# Tuning a nanobody against an LprI family protein

A methionine sits on a helix at the heart of the site, with a tyrosine and a glutamate one turn away. The target is a lysozyme inhibitor LprI family protein from Intestinibacter, possibly a single domain of it. All structures and outcomes here are a model's predictions, not measurements.

Target: MQTDERQQIDDIPWIEVRRIAAESYQMWDDKLNEIYGVLKQELPANEMAALKQEEIQWINERDSAVKQVEIQNGPGTYAPYEMSMTKLSMTRDRCYELVNSYFK

Starting nanobody: EVQLVESGGGLVQAGGSLRLSCAASGSISDIFMIGWYRQAPGKQRVVVASIVNNGTILYSNSVKGRFTISRDNAKNTVYLQMNSLKPEDTAVYYCWLKDLSRREYWGQGTQVTVSS

Modelled complex:
Amino acid sequence: MQTDERQQIDDIPWIEVRRIAAESYQMWDDKLNEIYGVLKQELPANEMAALKQEEIQWINERDSAVKQVEIQNGPGTYAPYEMSMTKLSMTRDRCYELVNSYFK
Amino acid sequence: EVQLVESGGGLVQAGGSLRLSCAASGSISDIFMIGWYRQAPGKQRVVVASIVNNGTILYSNSVKGRFTISRDNAKNTVYLQMNSLKPEDTAVYYCWLKDLSRREYWGQGTQVTVSS
Repeated sequence: MQTDERQQIDDIPWIEVRRIAAESYQMWDDKLNEIYGVLKQELPANEMAALKQEEIQWINERDSAVKQVEIQNGPGTYAPYEMSMTKLSMTRDRCYELVNSYFK
Repeated sequence: EVQLVESGGGLVQAGGSLRLSCAASGSISDIFMIGWYRQAPGKQRVVVASIVNNGTILYSNSVKGRFTISRDNAKNTVYLQMNSLKPEDTAVYYCWLKDLSRREYWGQGTQVTVSS
């Protein structure tokens, strides 16, 4: 309700803001794929197998979080914006987690 | 724990100018969007101007051509240059920031009063 009400009051295009959030998400997703690719080349096989399982679980957690944001915000144009912001924040955080855990 | 502090409000005659500043301090994550809202007496808080993290600047239609938003990245400060002020611009102006972790922060507001 508050999300839809804010959208109705503000006269900026949330569709455009959502597009910009999606661009930022894509940049971080590209960085995540680059980080993962480096680790795939450098880690011992057993550590890489463990990391692969972690990433599969993390992807499921991200998909779940995005679905919850969709449910919480309901129909309208604000929900896609918040879904993109959720993908962005979680993917950025994952990049930092992998860098902190494996590089140095 | 971001704090936003506005300054630059005041009383000005119609046709005049004011420049608002908003200084952001504290543990600031990467900013997604920063800008200004205003709330006129008896009305809802509405967007005035914003800067998105890709550099895109968005203005409400009521202020286009009269207001200019700008940012000093080194100081984490955003400005609103308000020219050709009208009585209908009278409001409390709030600085607002949304970061890449989806947190929103609001300043306490600064009063702008435009007399005829």

Numbering runs sequentially along each chain, with no antibody scheme.

At the start, the binder's CDR1 residue F32 lies against target V17, I20, A21, Y81 and M85. CDR2 covers I20 and its surroundings, CDR3 runs along the helix from Y81 to R92, and the framework meets the target's loop around I9 to I12. Each round modifies the best design so far.

Round 1. N54D in CDR2 and S101T in CDR3 are predicted to make the binder far worse at holding the target. Binder N54 rests on target I20, while S101 only grazes S89 and R92. The variant cannot be placed reliably. A charge beside the hydrophobic I20 may be costly, but the two replacements cannot be judged separately. Both are dropped.

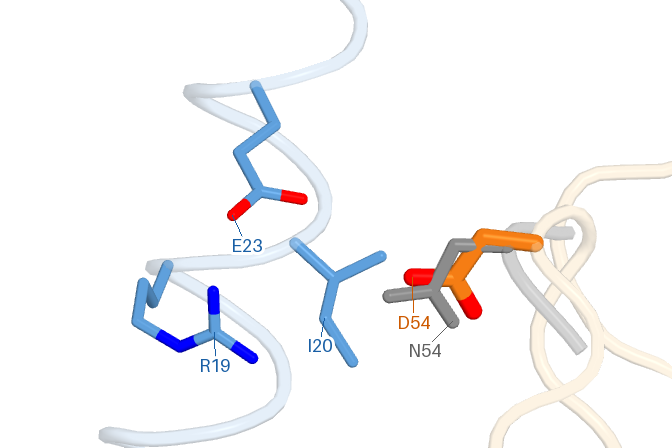
N54D, laid onto the earlier design's pose, near target R19, I20 and E23, with the old side chain gray, the new one orange and target residues blue. The close-ups each come from a single predicted structure, whose polar contacts are dashed; a bond that most other predictions lack is treated as absent in the text.

Round 2. With R102H and E104D applied in CDR3, predicted binding is greatly reduced. Binder R102 forms a salt bridge with target E82, lies against M85 and hydrogen-bonds to T86. E104 pairs with target R6, though it is also near the like-charged E82. The model finds no convincing complex, perhaps because the shorter side chains cannot reach these partners. The starting design stays.

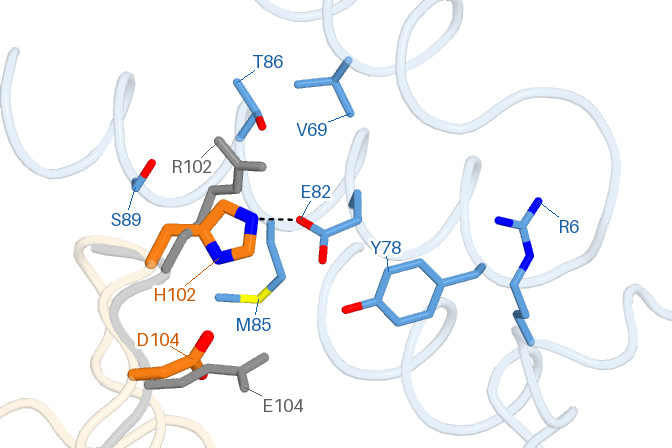
R102H and E104D with target R6, E82, M85 and T86.

Round 3. N53M in CDR2 and D99T in CDR3 give an interface that is likely better than the starting one. Binder position 53 trades a hydrogen bond to target S24 for packing against it, and framework N61 adds contact with D11. Position 99 only brushes M85 before and after. Removing an acid from a loop near target E82 could help, but the contacts single out neither replacement. Both are carried forward.

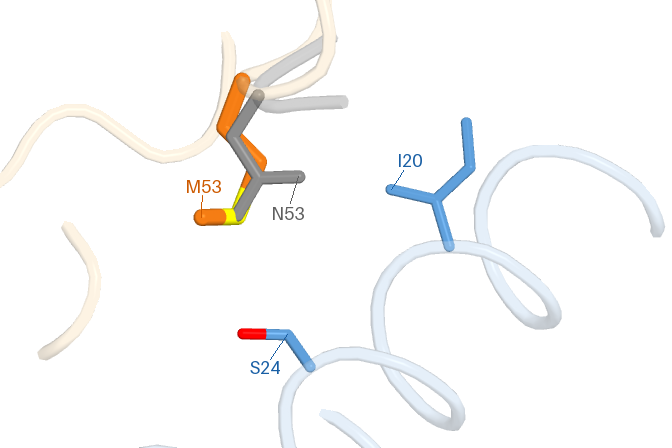
N53M with target I20 and S24.

Round 4. With Y59F in CDR2 and E104N in CDR3, the modelled binder underperforms the best design so far. Binder Y59 skims target D11 and I12, whereas F59 makes no lasting contact. N104 removes the like charge near E82 and just reaches E5. The framework gains some contacts, but packing is lost between F32 and target Y81, M33 and W14, and V46 and I9. Relieving a repulsion is evidently not enough here, and neither replacement stays.

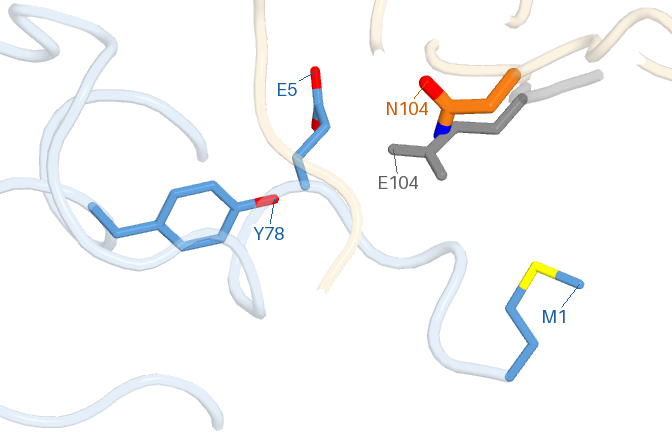
E104N with target M1, E5 and Y78.

Round 5. Following L58W in CDR2 and T99I in CDR3, computed affinity decreases sharply. Binder L58 fits against target I12 and P13, and T99 is at the fringe of M85. No dependable pose emerges. Tryptophan may be too bulky for that spot, or isoleucine may disturb CDR3. The pair is discarded.

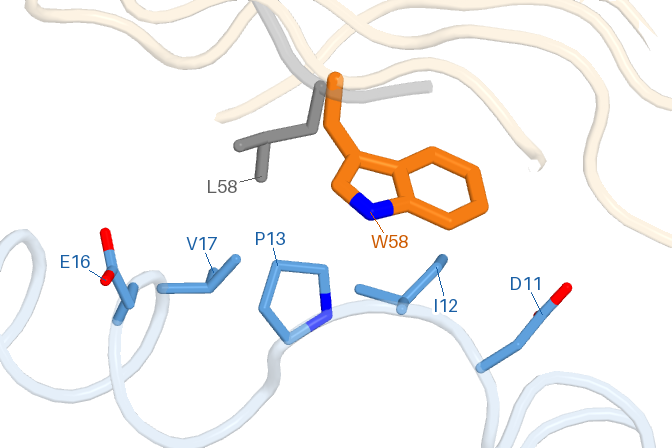
L58W with target I12, P13, E16 and V17.

Round 6. For T99G and R102G, both in CDR3, the model expects binding to fall. Binder position 99 remains marginal. G102 gives up the arginine's salt bridge to target E82, its hydrogen bond to T86 and most of its packing along M85, T86 and S89. K98 gains contact with M85, apparently too little to compensate, and two glycines may also loosen the loop. Neither is kept.

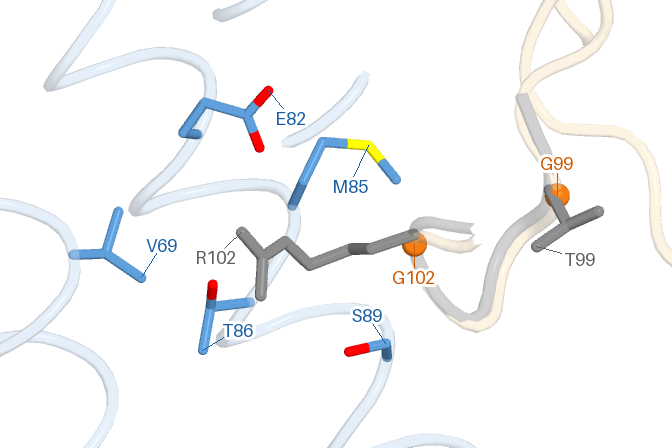
R102G and T99G with target E82, M85, T86 and S89.

Round 7. According to the prediction, L58K in CDR2 and L100E in CDR3 weaken the binder's hold. Binder K58 leaves target I12, keeps P13 and forms a salt bridge with E16. E100 stays on L88, turns the leucine's packing on R92 into a salt bridge and hydrogen-bonds to S24. Among other shifts, F32 loses Y81. Exposed salt bridges often gain little because water competes for the charges, which may be why the two leucines fare better. They remain.

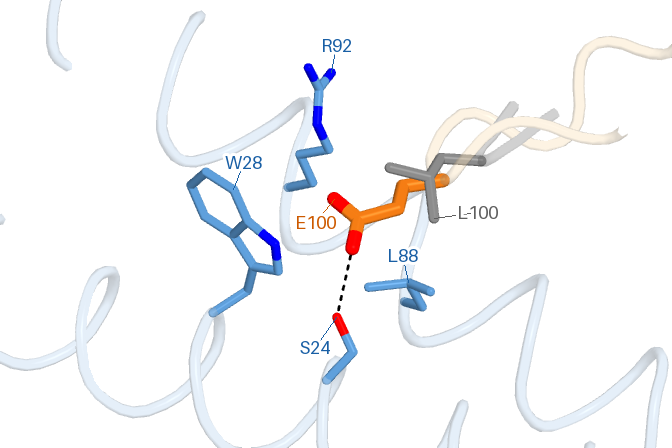
L100E with target S24, L88 and R92.

Round 8. With D30P in CDR1 and E104D in CDR3, binding is presumably much reduced. Binder D30, which began in a salt bridge with target R92, is by now only a distant neighbor of it, and P30 packs against it. D104 has no persistent partner. M33 loses target W14, and framework Q44 and V46 lose I9. Proline may distort CDR1, though E104D also features in round 2 and is suspect too. Both are set aside.

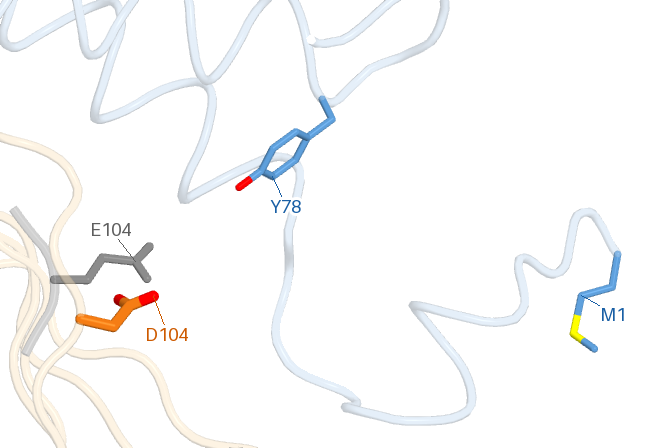
E104D with target M1 and Y78.

Round 9. M33L in CDR1 and R102Q in CDR3 yield an interface predicted to be far worse than that of the best design so far. Binder M33 touches target W14 and V17, while R102 spans E82 to S89. The variant has no trustworthy pose. Glutamine can hydrogen-bond but lacks the charge to pair with E82, a plausible cause, although branching at position 33 may contribute. Neither goes forward.

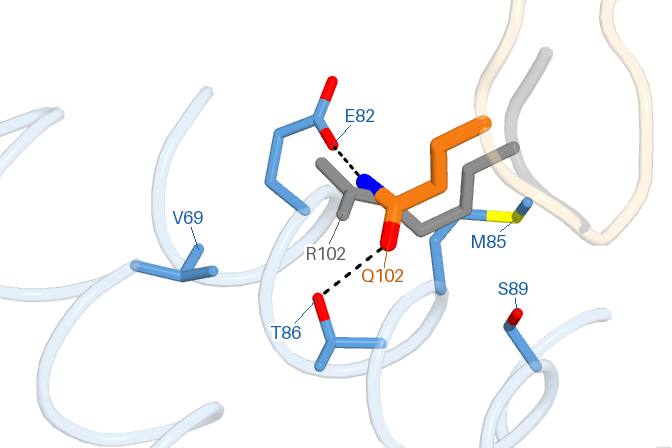
R102Q with target E82, M85, T86 and S89.

Round 10. With L58T in CDR2 and K98L in CDR3, the binder falls far behind in the prediction. Binder K98 hydrogen-bonds to target Y81 and forms a salt bridge with E82, and leucine can do neither. Threonine offers less hydrophobic surface to I12 and P13 than L58 does. The model cannot settle on a complex, so these explanations rest on the old contacts alone. Both are dropped.

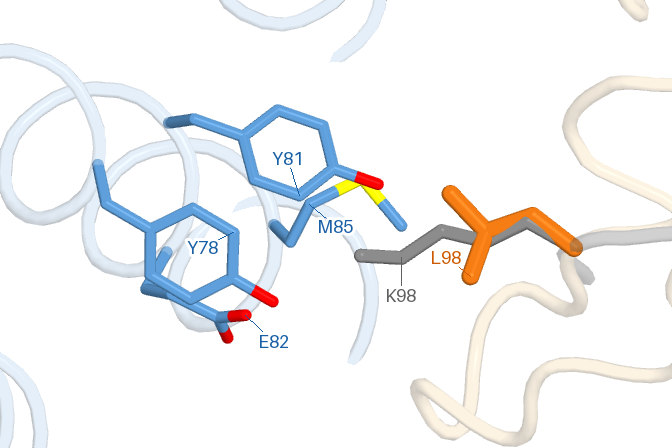
K98L with target Y78, Y81, E82 and M85.

Round 11. After T99L and R102E in CDR3, predicted affinity decreases. Binder L99, like the threonine, hardly meets target M85. E102 keeps contact with M85 but puts a negative charge beside E82, and K98 loses its own salt bridge to that residue. F32 and M53 gain L88 while Q44 and V46 lose I9. Losing both of these partners for E82 is the likeliest explanation. The round 3 design stands.

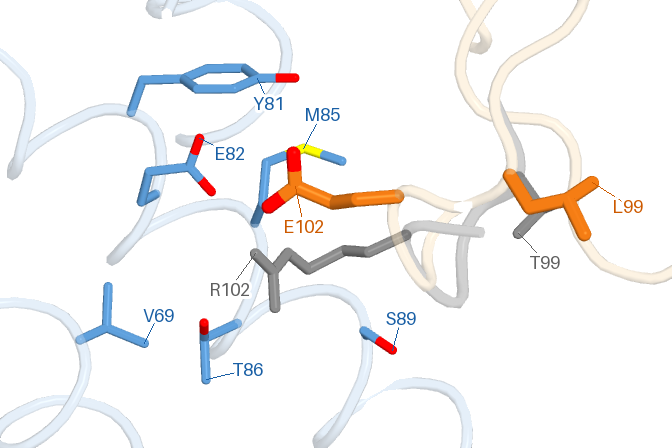
R102E and T99L with target Y81, E82, M85 and T86.

Round 12. For D30S in CDR1 and K98R in CDR3, the model expects binding to rise. Binder S30, like the aspartate, only grazes target R92. R98 preserves the hydrogen bond to Y81 and the salt bridge to E82, and its broad guanidinium group may serve both more comfortably. The contacts do not explain the gain, however, since the framework actually loses some with I9 and D11. The pair joins the best design so far.

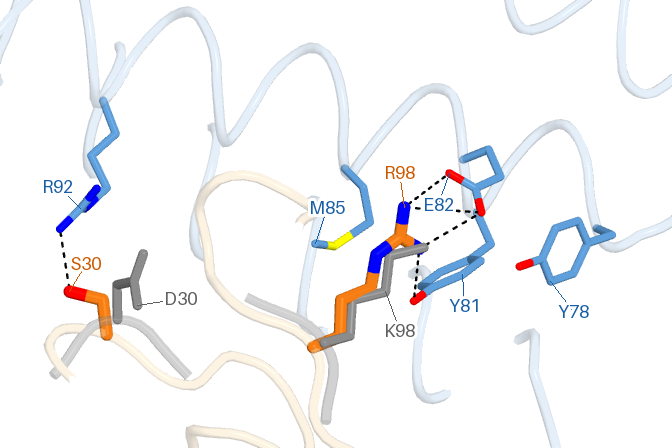
K98R and D30S with target Y81, E82, M85 and R92.

Round 13. S50M and N54L, both in CDR2, are predicted to make the binder much worse at holding the target. Binder S50 is at the edge of target I12, and N54 lies on I20. No reliable pose results. Both new side chains are hydrophobic, like those neighbors, but methionine may lack room, or the loop may need asparagine to keep its shape. Neither is retained.

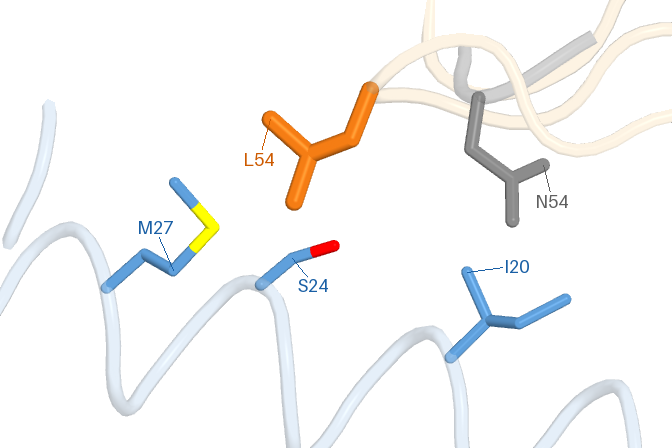
N54L with target I20, S24 and M27.

Round 14. With V52S in CDR2 and S101V in CDR3, modelled binding is strongly reduced. Binder S52 still touches target I20, with less hydrophobic surface. V101 skims only S89, where serine also approaches R92 and D93. The whole binder shifts: S29 gains a backbone hydrogen bond to R92, but F32 leaves V17 and Y81 for L88, and M33 leaves W14 for I12. Unseating F32 may account for much of the loss. The pair is discarded.

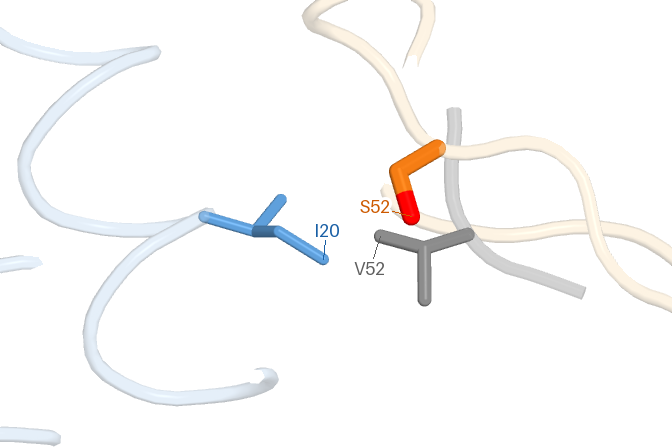
V52S with target I20.

Round 15. F32L in CDR1 and T99I in CDR3 give an interface that is likely far poorer than that of the best design so far. Binder F32 bridges two target helices, touching V17 and A21 on one and Y81 and M85 on the other, while T99 remains peripheral. The variant's placement is uncertain. Leucine may be too small to fill the gap, but T99I accompanies a similar result in round 5, so F32L cannot take sole blame. Both are dropped.

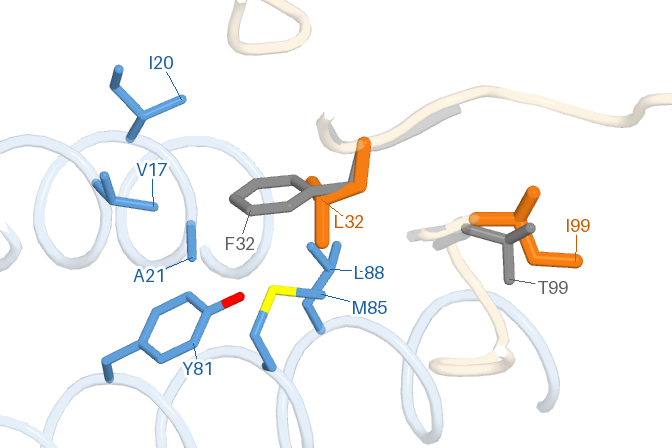
F32L and T99I, laid onto the earlier design's pose, with target V17, A21, Y81 and M85.

Round 16. With S50G and L58I in CDR2, the binder is computed to outbind the best design so far. Binder G50 gives up the serine's faint contact with target I12. I58 keeps P13 and exchanges I12 for V17. Framework Y37 gains a hydrogen bond to R6, while M33 lets go of W14 and V17. A smaller residue at 50 and a differently branched one at 58 may together let this face settle better. Both are carried forward.

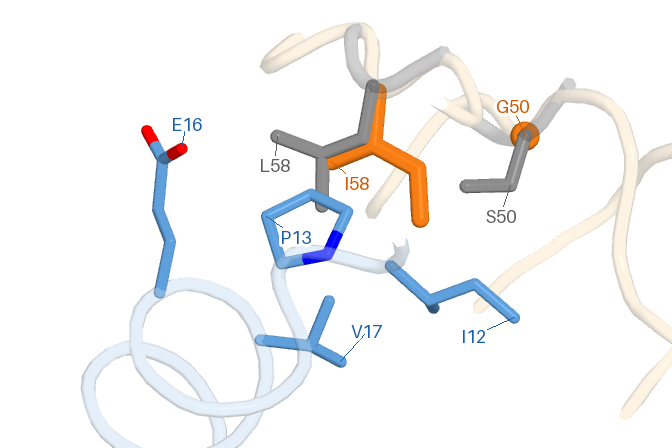
L58I and S50G with target I12, P13, E16 and V17.

Round 17. Following F32Y in CDR1 and N54Y in CDR2, predicted affinity drops steeply. Binder Y32 hydrogen-bonds to the backbone of target V17 and A21 and reaches L88, but loses I20. Y54 also leaves I20 and only brushes S24 and M27. L100 gains a backbone hydrogen bond to S89, yet three links disappear: Y37 to target R6, S101 to R92 and R102 to E82. The added bulk may push the binder out of register. Neither stays.

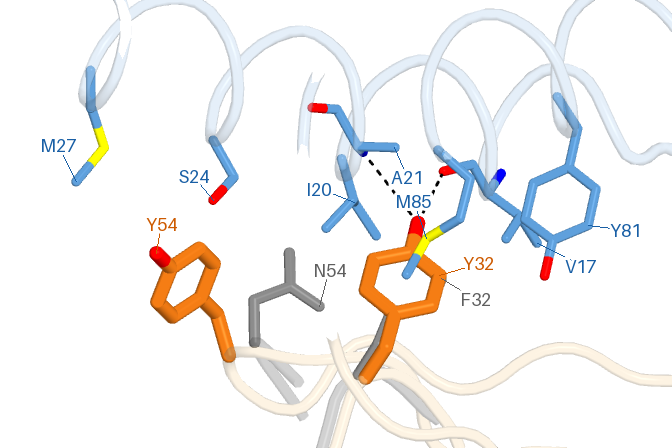
F32Y and N54Y with target V17, I20, A21, S24 and M27.

Round 18. For N54S in CDR2 and L100I in CDR3, the model expects binding to fall. Binder S54 maintains contact with target I20. I100 keeps L88 but no longer lies against R92, and neighboring S101 loses its hydrogen bond to that arginine. Branching closer to the backbone may spoil the fit to R92, though N54S could share the cost. Both are set aside.

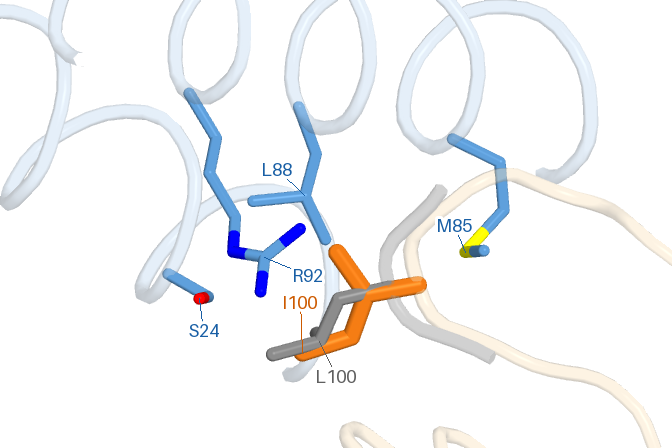
L100I with target S24, M85, L88 and R92.

The overall best is the round 16 design, carrying D30S, S50G, N53M, L58I, K98R and D99T. It is predicted to bind far better than the starting nanobody, and the model is confident about its interface.

Final nanobody: EVQLVESGGGLVQAGGSLRLSCAASGSISSIFMIGWYRQAPGKQRVVVAGIVMNGTIIYSNSVKGRFTISRDNAKNTVYLQMNSLKPEDTAVYYCWLRTLSRREYWGQGTQVTVSS

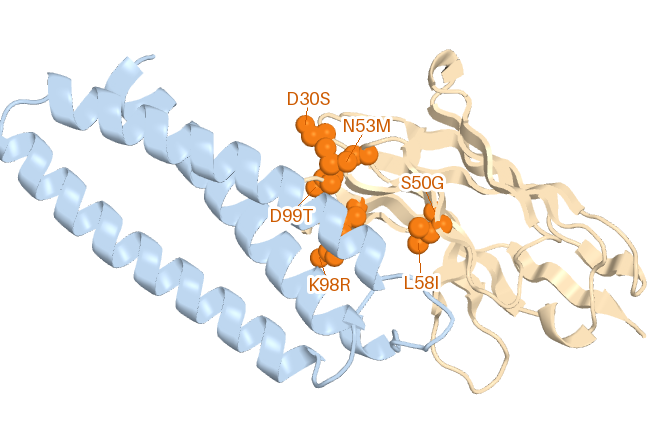
The final complex, with the target pale blue, the binder pale orange and the side chains that differ from the start as orange spheres.

Every round changes two positions, so what this target wants is inferred from pairs. The predictions favor a hydrophobic center: binder F32 between target V17, I20, A21, Y81 and M85, with V52 on I20, I58 on P13 and V17, and L100 on L88 and R92. They favor two positive side chains at target E82, with R98 also bonding to Y81 and R102 also lying along M85, T86 and S89. At the edges, binder S101 bonds to target R92, E104 and Y37 hold R6, and other framework residues follow the stretch from E5 to I12. Asparagine at 54 beside I20 and glycine at 50 complete the favored set.

The predictions argue against removing either positive charge, placing another acid beside E82, resizing F32, putting tryptophan or methionine at 58 or 50 respectively, and trading hydrophobic packing for exposed salt bridges. No variant that replaces N54, R102 or E104 comes out ahead, so those residues are best left in place.